Biochemist: The target is the bacterial chromosome partitioning protein, and the binder is a small helical protein.
Target sequence: MIVLFGGQKGGSGKSTLAMNVGALLASQGKDVLMIDGNSTQGTLSNWAARRESTELPQLTYVEKSGNLYKTLDSLRSKYDHVIVDTGGQDSKEFRTAMLAADVMISPIKPTQADTETLVYVSSLIEQALEMNAELKCYIVVSQARPNPRIKAVEETRTLVSSLEFFSLLDSVIYTRKSYEDAVAAGASAAEMGDKKAAIEIENLVNEVFS
Starting design: VREELERTAADREAVLERMKTALEVMRVLRRAFERSGSPAPVELAADFMANGSLSAEANRRVAEAFARRFGLESLLR

Backbone model:
Amino acid sequence: MIVLFGGQKGGSGKSTLAMNVGALLASQGKDVLMIDGNSTQGTLSNWAARRESTELPQLTYVEKSGNLYKTLDSLRSKYDHVIVDTGGQDSKEFRTAMLAADVMISPIKPTQADTETLVYVSSLIEQALEMNAELKCYIVVSQARPNPRIKAVEETRTLVSSLEFFSLLDSVIYTRKSYEDAVAAGASAAEMGDKKAAIEIENLVNEVFS
Amino acid sequence: VREELERTAADREAVLERMKTALEVMRVLRRAFERSGSPAPVELAADFMANGSLSAEANRRVAEAFARRFGLESLLR
């Protein structure tokens, strides 16, 4: 399955989620390719390079910029999963990857949900659906506070329900120091020993990959 | 603040209009190659999404695909 992380402004947690999802799938014995489609930042590639200095299971990764369609189409049959990380809310990488992806996941920080951004990305999805009718696009609430009574999550749910081309996942990703520490260590939050982070990433993977 | 809000609204409308035009390009590409089984429409769509336009070669391929689909190949000569 080709899974694309994109469609939101920087700081939404796209790269962090891609890292944690990729690490979990690899730990389950899946053959996973990670694609860093954000060459100007290189966040995923830098993380993967740090991981090479650890005793953790290694992940196959590549950097690729520009039109990703042919790359993804050719690699689809070579891996159990291909995880694509893209930069910004819109890019050549994001637009072209949607033509090959099975799933797109757009993490949204509740306090930064932006109607104009979501409407814009919805228009890009509509274009992609003309060529890739099976594409499924999800929003996941990320960087939520652990307090379950936070109204910002419910406000995000209401906003997403008004959009034609997105579905909101039941999974919620909370703000945790382990996500930050894991990036610096070339690890996942689960590999750092955070059991709560491990559960929420497992929930996300079970919701999307089942 | 008021001028900024008006500019933002106008900017959004212009972006949405470009997106509607792009959607029409996607529909043209899909219709030109419908039933062909070729990967060409998706590859051309990817080039368009990456570059914001179709090349002269891409436009010729679209015209050829339409002519073949509708039996108008003589118009390509």
The structures and rankings discussed here all come from computation; none of them has been measured. With the starting design as the baseline, the first variant puts methionine in place of Val15 and glutamine in place of Met49. Val15, on the binder's first helix, packs against the target's Tyr120. Met49, on the second helix, lies against the target's Arg95, Leu99 and Gln127. What happens?

Structural biologist: It ranks far worse, so the baseline stays. The prediction no longer settles on a placement for either side chain. Glutamine is polar where methionine was greasy, which may suit Leu99 poorly, but the two mutations came together and neither can be blamed alone.

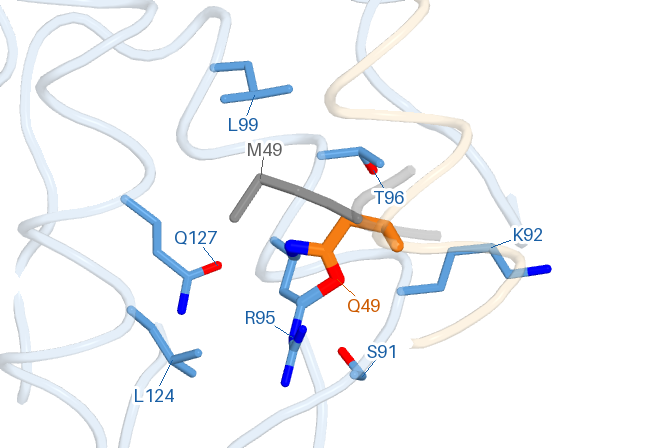
Glutamine in place of Met49, near target residues Ser91, Lys92, Arg95, Thr96, Leu99, Leu124 and Gln127; the old side chain is gray, the new one orange and the target's residues blue. Dashes in these pictures mark polar contacts in a single prediction; the text counts only contacts that most of the models share.

Biochemist: Take position 49 alone, then, with tryptophan in place of Met49. The same three target residues are at stake.

Structural biologist: Predicted affinity rises, and this variant becomes the baseline. Trp49 keeps Arg95, Leu99 and Gln127, adds the target's Met98, Leu124 and Ala128, and hydrogen-bonds to Gln127. A large aromatic side chain probably covers more of this mostly greasy patch. There is a cost elsewhere, as the binder's Arg27 loses its salt bridge with the target's Glu126.

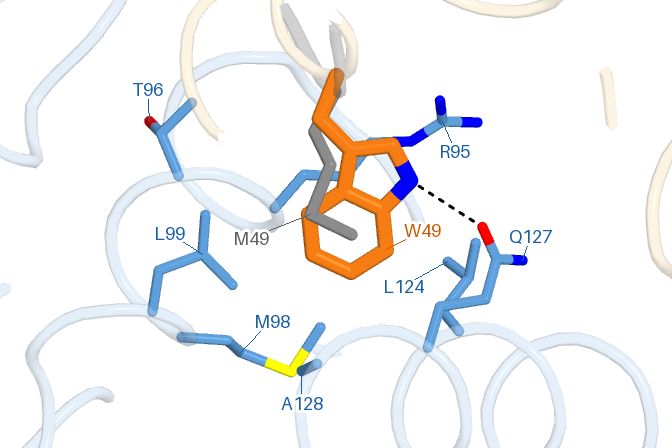
Tryptophan in place of Met49, with target residues Arg95, Thr96, Met98, Leu99, Leu124, Gln127 and Ala128.

Biochemist: Next, three mutations on the first helix: tyrosine in place of Leu5, and histidine in place of both Arg27 and Arg30. Leu5 packs on the target's Tyr120, while each arginine packs on the target's Glu130 and forms a salt bridge with it.

Structural biologist: This one ranks far worse and is dropped. The whole pose shifts. His27 keeps a hydrogen bond to Glu130, but His30 and Tyr5 have no lasting contact with the target. Histidine is mostly uncharged at neutral pH, so it is likely a weaker partner for an acidic residue than arginine. How much each mutation contributes is unknown.

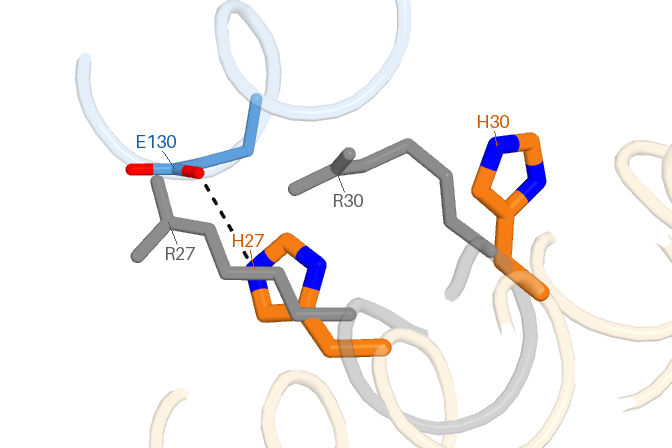
Histidine in place of Arg27 and Arg30, with the old binder laid onto the new pose, near the target's Glu130.

Biochemist: Now glycine in place of Met19, midway along the first helix. Met19 packs on the target's Tyr120 and Ser123.

Structural biologist: The mutation is expected to reduce affinity, and the baseline is unchanged. Gly19 makes only slight contact with the target's Gln127, and the binder's Val1 also comes away from Tyr120. The simplest inference is that glycine has no side chain with which to fill the space methionine occupied.

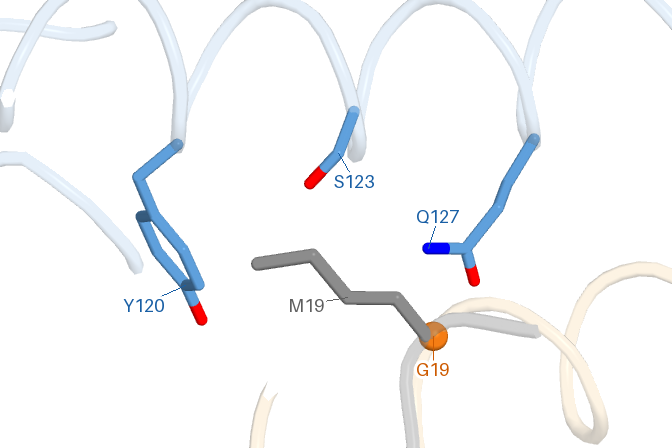
Glycine in place of Met19, near target residues Tyr120, Ser123 and Gln127.

Biochemist: What about aspartate in place of Glu43? That residue is on the second helix, against the target's Tyr69 and Lys70. The charge is kept and the side chain gets shorter.

Structural biologist: It ranks worse, so Glu43 stays. Yet Asp43 still packs on both Tyr69 and Lys70, and the only listed loss is Val1's contact with Tyr120. The shorter reach may matter, but the contacts don't really explain the drop.

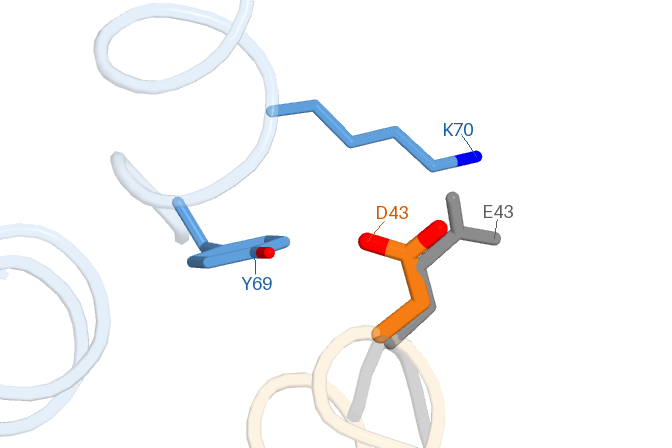
Aspartate in place of Glu43, beside target residues Tyr69 and Lys70.

Biochemist: The next variant has glutamate in place of Leu16 and aspartate in place of Ser53. Leu16, on the first helix, has no lasting contact with the target. Ser53, in the loop after the second helix, just grazes the target's Arg95.

Structural biologist: Predicted affinity rises, and both mutations are carried forward. Asp53 now forms a salt bridge with Arg95, a natural match of opposite charges, while Glu16 still doesn't touch the target. The salt bridge is a plausible reason, though the pair was never separated. Val1 loses Tyr120 here too, so that loss alone is a poor guide to ranking.

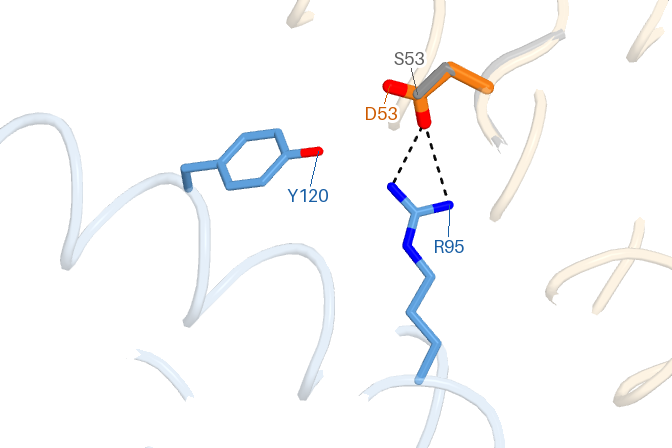
Aspartate in place of Ser53, near target residues Arg95 and Tyr120.

Biochemist: Back to Arg30, with its packing and salt bridge to the target's Glu130. This time phenylalanine replaces it, and nothing else changes.

Structural biologist: The variant ranks far worse, and Arg30 is kept. Phe30 still packs on Glu130 and even reaches the target's Met131, but the salt bridge is gone. An uncharged ring probably can't make up for losing a positive charge beside an acidic residue. The binder's Leu23 also loses its contact with Glu126.

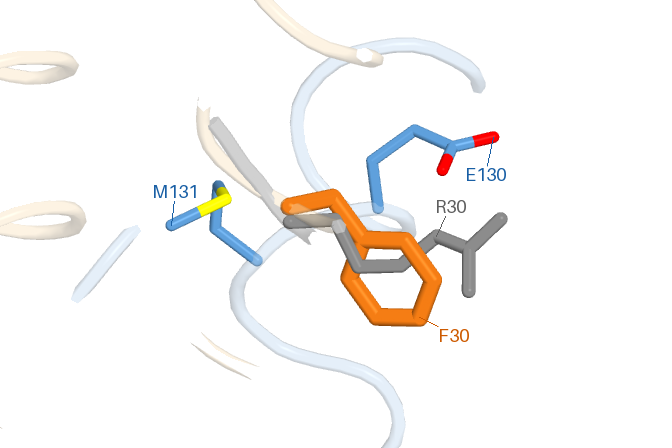
Phenylalanine in place of Arg30, near target residues Glu130 and Met131.

Biochemist: Consider serine in place of Thr21, a first-helix residue with no lasting contact with the target.

Structural biologist: Predicted affinity is essentially unchanged, and the mutation isn't adopted. Ser21 doesn't touch the target either, which fits such a small effect. Arg12 gains a salt bridge with the target's Glu116, while Arg18 ends up near the target's Arg95, where like charges should repel.

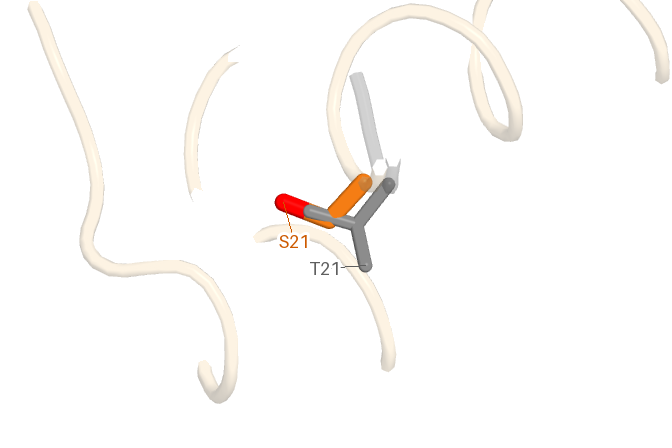
Serine in place of Thr21, with no target residue close enough to be drawn.

Biochemist: Now lysine in place of Leu29 together with alanine in place of Asp53. Leu29, on the first helix, only brushes the target's Met131, and Asp53 holds the salt bridge with Arg95.

Structural biologist: This pair is expected to reduce affinity greatly, so neither mutation is kept. The model finds no reliable placement for Lys29 or Ala53. Alanine can't form a salt bridge with Arg95, which may contribute, but Lys29 came with it and could be just as responsible.

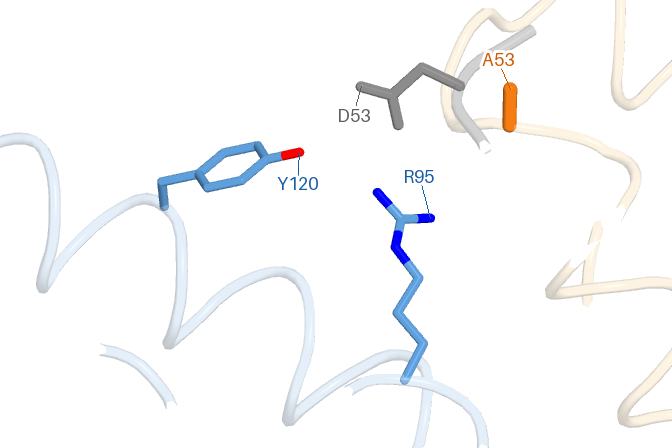
Alanine in place of Asp53, near target residues Arg95 and Tyr120.

Biochemist: Position 49 again, with glutamate in place of Trp49. The tryptophan packs on the target's Arg95, Met98, Leu99, Leu124, Gln127 and Ala128, and hydrogen-bonds to Gln127.

Structural biologist: Predicted affinity falls sharply, and Trp49 remains. Glu49 has no dependable position in the model. A negative charge might have been welcome near Arg95, but glutamate is probably too polar for the greasy surface of Met98, Leu99 and Leu124. This was a single mutation, so the effect belongs to position 49.

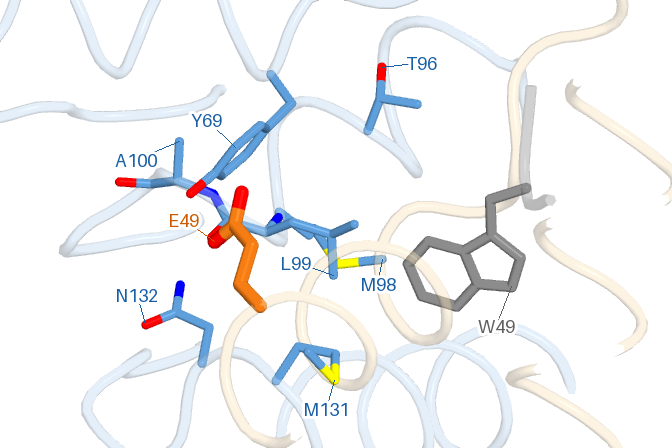
Glutamate in place of Trp49, laid onto the baseline's pose, with target residues Tyr69, Thr96, Met98, Leu99, Ala100, Met131 and Asn132.

Biochemist: Another variant returns position 49 to methionine, with glycine in place of Ala22 and proline in place of Glu73. Ala22, on the first helix, grazes the target's Gln127. Glu73, in a loop near the end of the chain, has no lasting contact with the target.

Structural biologist: It ranks better, and all three mutations join the baseline. Met49 packs on Arg95, Leu99 and Gln127, and its backbone hydrogen-bonds to Arg95. Elsewhere, Met19's backbone hydrogen-bonds to Gln127 and Met26 gains the target's Met131. Glycine may let the first helix sit closer to the target, but the three mutations can't be told apart. This isn't evidence that methionine by itself beats tryptophan.

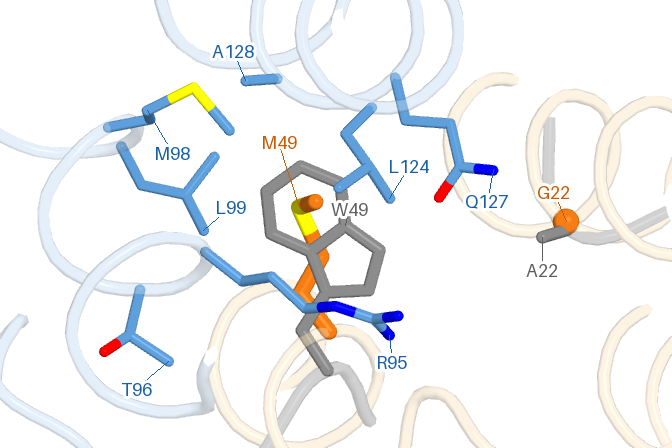
Methionine in place of Trp49 and glycine in place of Ala22, with target residues Arg95, Thr96, Met98, Leu99, Leu124, Gln127 and Ala128.

Biochemist: Three alanines on the second helix come next: serine in place of Ala45, glycine in place of Ala46 and isoleucine in place of Ala50. Ala45 packs on the target's Met131, Ala46 on Tyr69, and Ala50 lightly touches Lys92 and Thr96.

Structural biologist: The variant ranks far worse, and the alanines stay. None of the new residues is placed with confidence. Isoleucine is much bulkier than alanine and may crowd Lys92 and Thr96, but the other two mutations could matter as much.

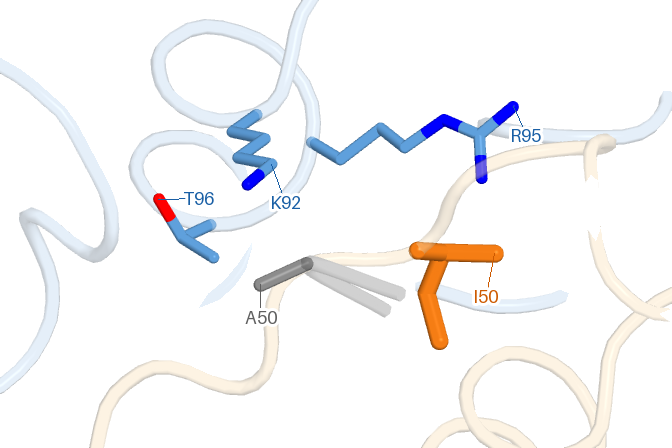
Isoleucine in place of Ala50, laid onto the baseline's pose, near target residues Lys92, Arg95 and Thr96.

Biochemist: How about threonine in place of Met26, tyrosine in place of Arg30 and lysine in place of Asp47? Met26 packs on the target's Gln127, Glu130 and Met131. Arg30 has its salt bridge with Glu130, and Asp47, on the second helix, hydrogen-bonds to the target's Asn67.

Structural biologist: A steep fall in predicted affinity, so the baseline holds. No clear placement emerges for any of the three. Losing Arg30's positive charge beside Glu130 is a likely contributor, since phenylalanine alone did badly there, but the shares of Thr26 and Lys47 remain unknown.

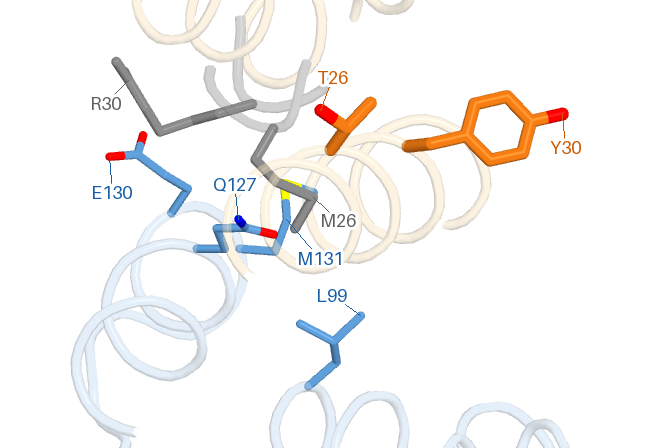
Threonine in place of Met26 and tyrosine in place of Arg30, laid onto the baseline's pose, with target residues Leu99, Gln127, Glu130 and Met131.

Biochemist: The next set is lysine in place of Arg18, aspartate in place of Arg27 and leucine in place of Arg30. Arg18 just touches the target's Tyr120, and the other two both pack on Glu130 and form salt bridges with it.

Structural biologist: It ranks far worse and is set aside. Asp27 now sits near Glu130, negative beside negative, and Leu30 packs on Met131 instead. Both salt bridges are gone, and repulsion has probably replaced attraction. Val15 and Met19 lose Tyr120 as well. The result belongs to the set, not to one mutation.

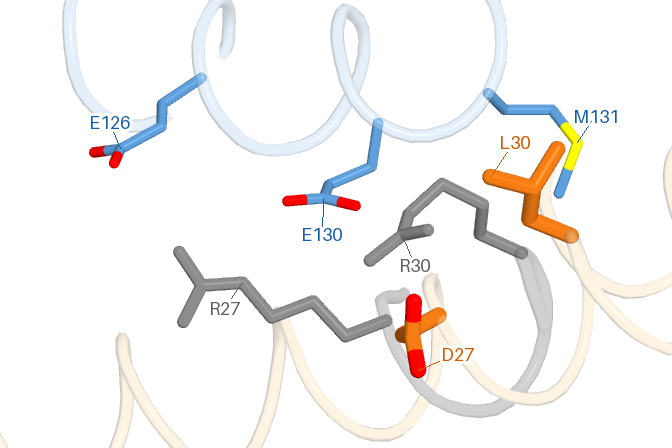
Leucine in place of Arg30 and aspartate in place of Arg27, near target residues Glu126, Glu130 and Met131.

Biochemist: Then glutamine in place of Gly22, asparagine in place of Met26 and glutamate in place of Met49. Gly22 grazes the target's Gln127, Met26 packs on Gln127, Glu130 and Met131, and Met49 covers Arg95, Leu99 and Gln127.

Structural biologist: The combination is expected to reduce affinity greatly, and nothing is carried over. The model can't place the new side chains with confidence. Two greasy residues have become polar, which probably suits Leu99 and Met131 badly. Glutamate also failed alone at position 49, though against a tryptophan baseline.

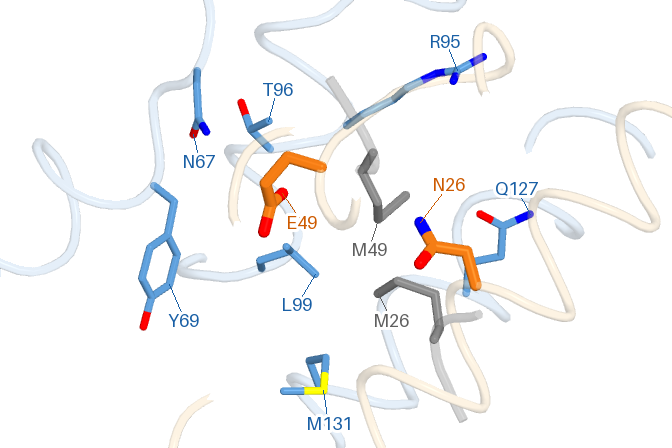
Glutamate in place of Met49 and asparagine in place of Met26, laid onto the baseline's pose, with target residues Asn67, Tyr69, Arg95, Thr96, Leu99, Gln127 and Met131.

Biochemist: What follows from aspartate in place of Gly22, serine in place of Leu23 and valine in place of Pro41? Leu23 packs on the target's Glu126, Gln127 and Glu130, while Pro41, at the start of the second helix, barely meets Met131.

Structural biologist: Again it ranks far worse, leaving the baseline as it was. Asp22 packs on Gln127, but Ser23 has only faint contact with Glu126 and Gln127, and Val41 does no more than proline did. Met19's backbone hydrogen bond and Glu43's salt bridge with Lys70 also disappear. Serine is probably too small to replace leucine, though the mutations weren't separated.

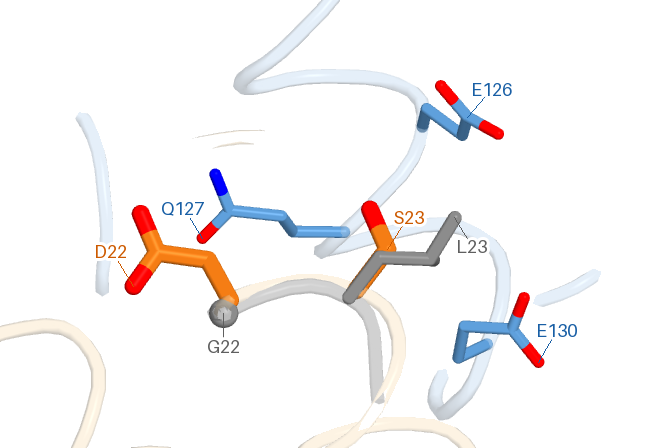
Serine in place of Leu23 and aspartate in place of Gly22, near target residues Glu126, Gln127 and Glu130.

Biochemist: Here is a gentler-looking change: leucine in place of Met26, alone. The methionine packs on the target's Gln127, Glu130 and Met131.

Structural biologist: Predicted affinity falls a long way, and Met26 stays. Leu26 keeps Gln127 and Glu130 but loses Met131. The binder's Phe33 loses Met131 too, and Val15 and Met19 lose Tyr120. Both side chains are greasy, so shape is the likelier issue: methionine is longer and unbranched. Even so, the size of the drop is hard to explain from contacts alone.

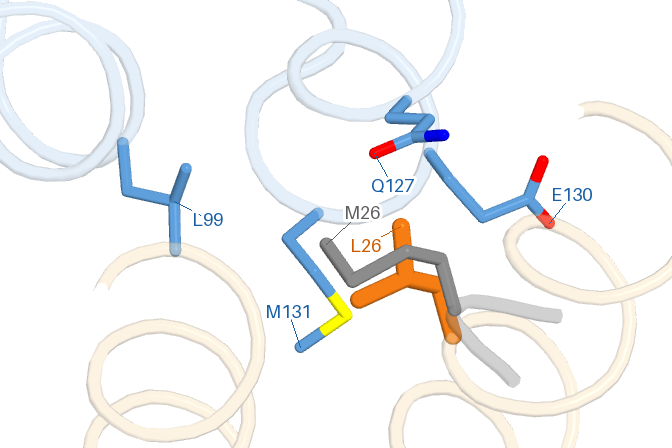
Leucine in place of Met26, near target residues Leu99, Gln127, Glu130 and Met131.

Biochemist: And tryptophan in place of Phe33 with asparagine in place of Ala46? Phe33, near the end of the first helix, packs on Met131, and Ala46 packs on Tyr69.

Structural biologist: The pair ranks about level with the baseline and isn't adopted. Trp33 still packs on Met131, as one aromatic ring can plausibly stand in for another. Asn46 keeps Tyr69 and adds Leu99. Meanwhile Glu43 loses Lys70 and Asp47 loses its hydrogen bond to Asn67, so gains and losses may roughly cancel.

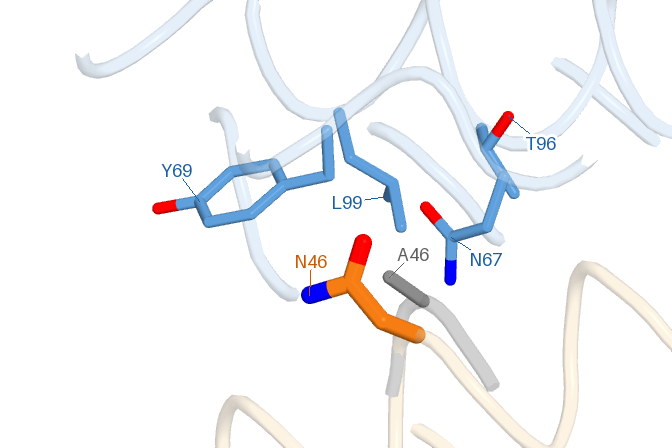
Asparagine in place of Ala46, near target residues Asn67, Tyr69, Thr96 and Leu99.

Biochemist: Which design comes out best overall?

Structural biologist: The baseline set by the variant with Gly22, Met49 and Pro73, which also carries Glu16 and Asp53. It ranks far better than the starting design, and its interface is predicted with confidence. Position 49 has ended where it began, as methionine.
Final design: VREELERTAADREAVEERMKTGLEVMRVLRRAFERSGSPAPVELAADFMANGDLSAEANRRVAEAFARRFGLPSLLR

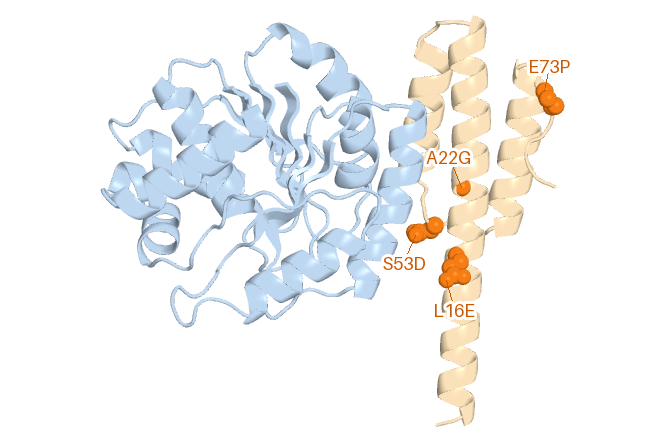
The whole final complex, target pale blue and binder pale orange, with the side chains that differ from the starting design as orange spheres.

Biochemist: So what does this target want from a binder?

Structural biologist: The predictions favor a first helix with a greasy face and a positive edge. Met19 and Met26 carry much of that face against Tyr120, Gln127 and Met131: glycine at 19 and leucine at 26 each did worse alone. Leu23 looks useful too, though serine was tried there only in company. Arginine is favored at 30, beside Glu130. Phenylalanine failed there alone, and histidine, tyrosine and leucine failed in combinations. Arg27 probably plays the same role, but it was never tested by itself.

On the second helix, position 49 wants a large, mostly greasy side chain over Arg95 and Leu99. Methionine and tryptophan both serve, and glutamate is best avoided. Glutamate is preferred to aspartate at 43, for reasons the contacts leave open. Small residues seem to suit 45, 46 and 50, with asparagine apparently tolerated at 46. In the loop, Asp53 is a sensible partner for Arg95, although its benefit was never isolated. Above all, the predictions advise against placing negative charge near Glu130 or giving up greasy contacts around Leu99 and Met131.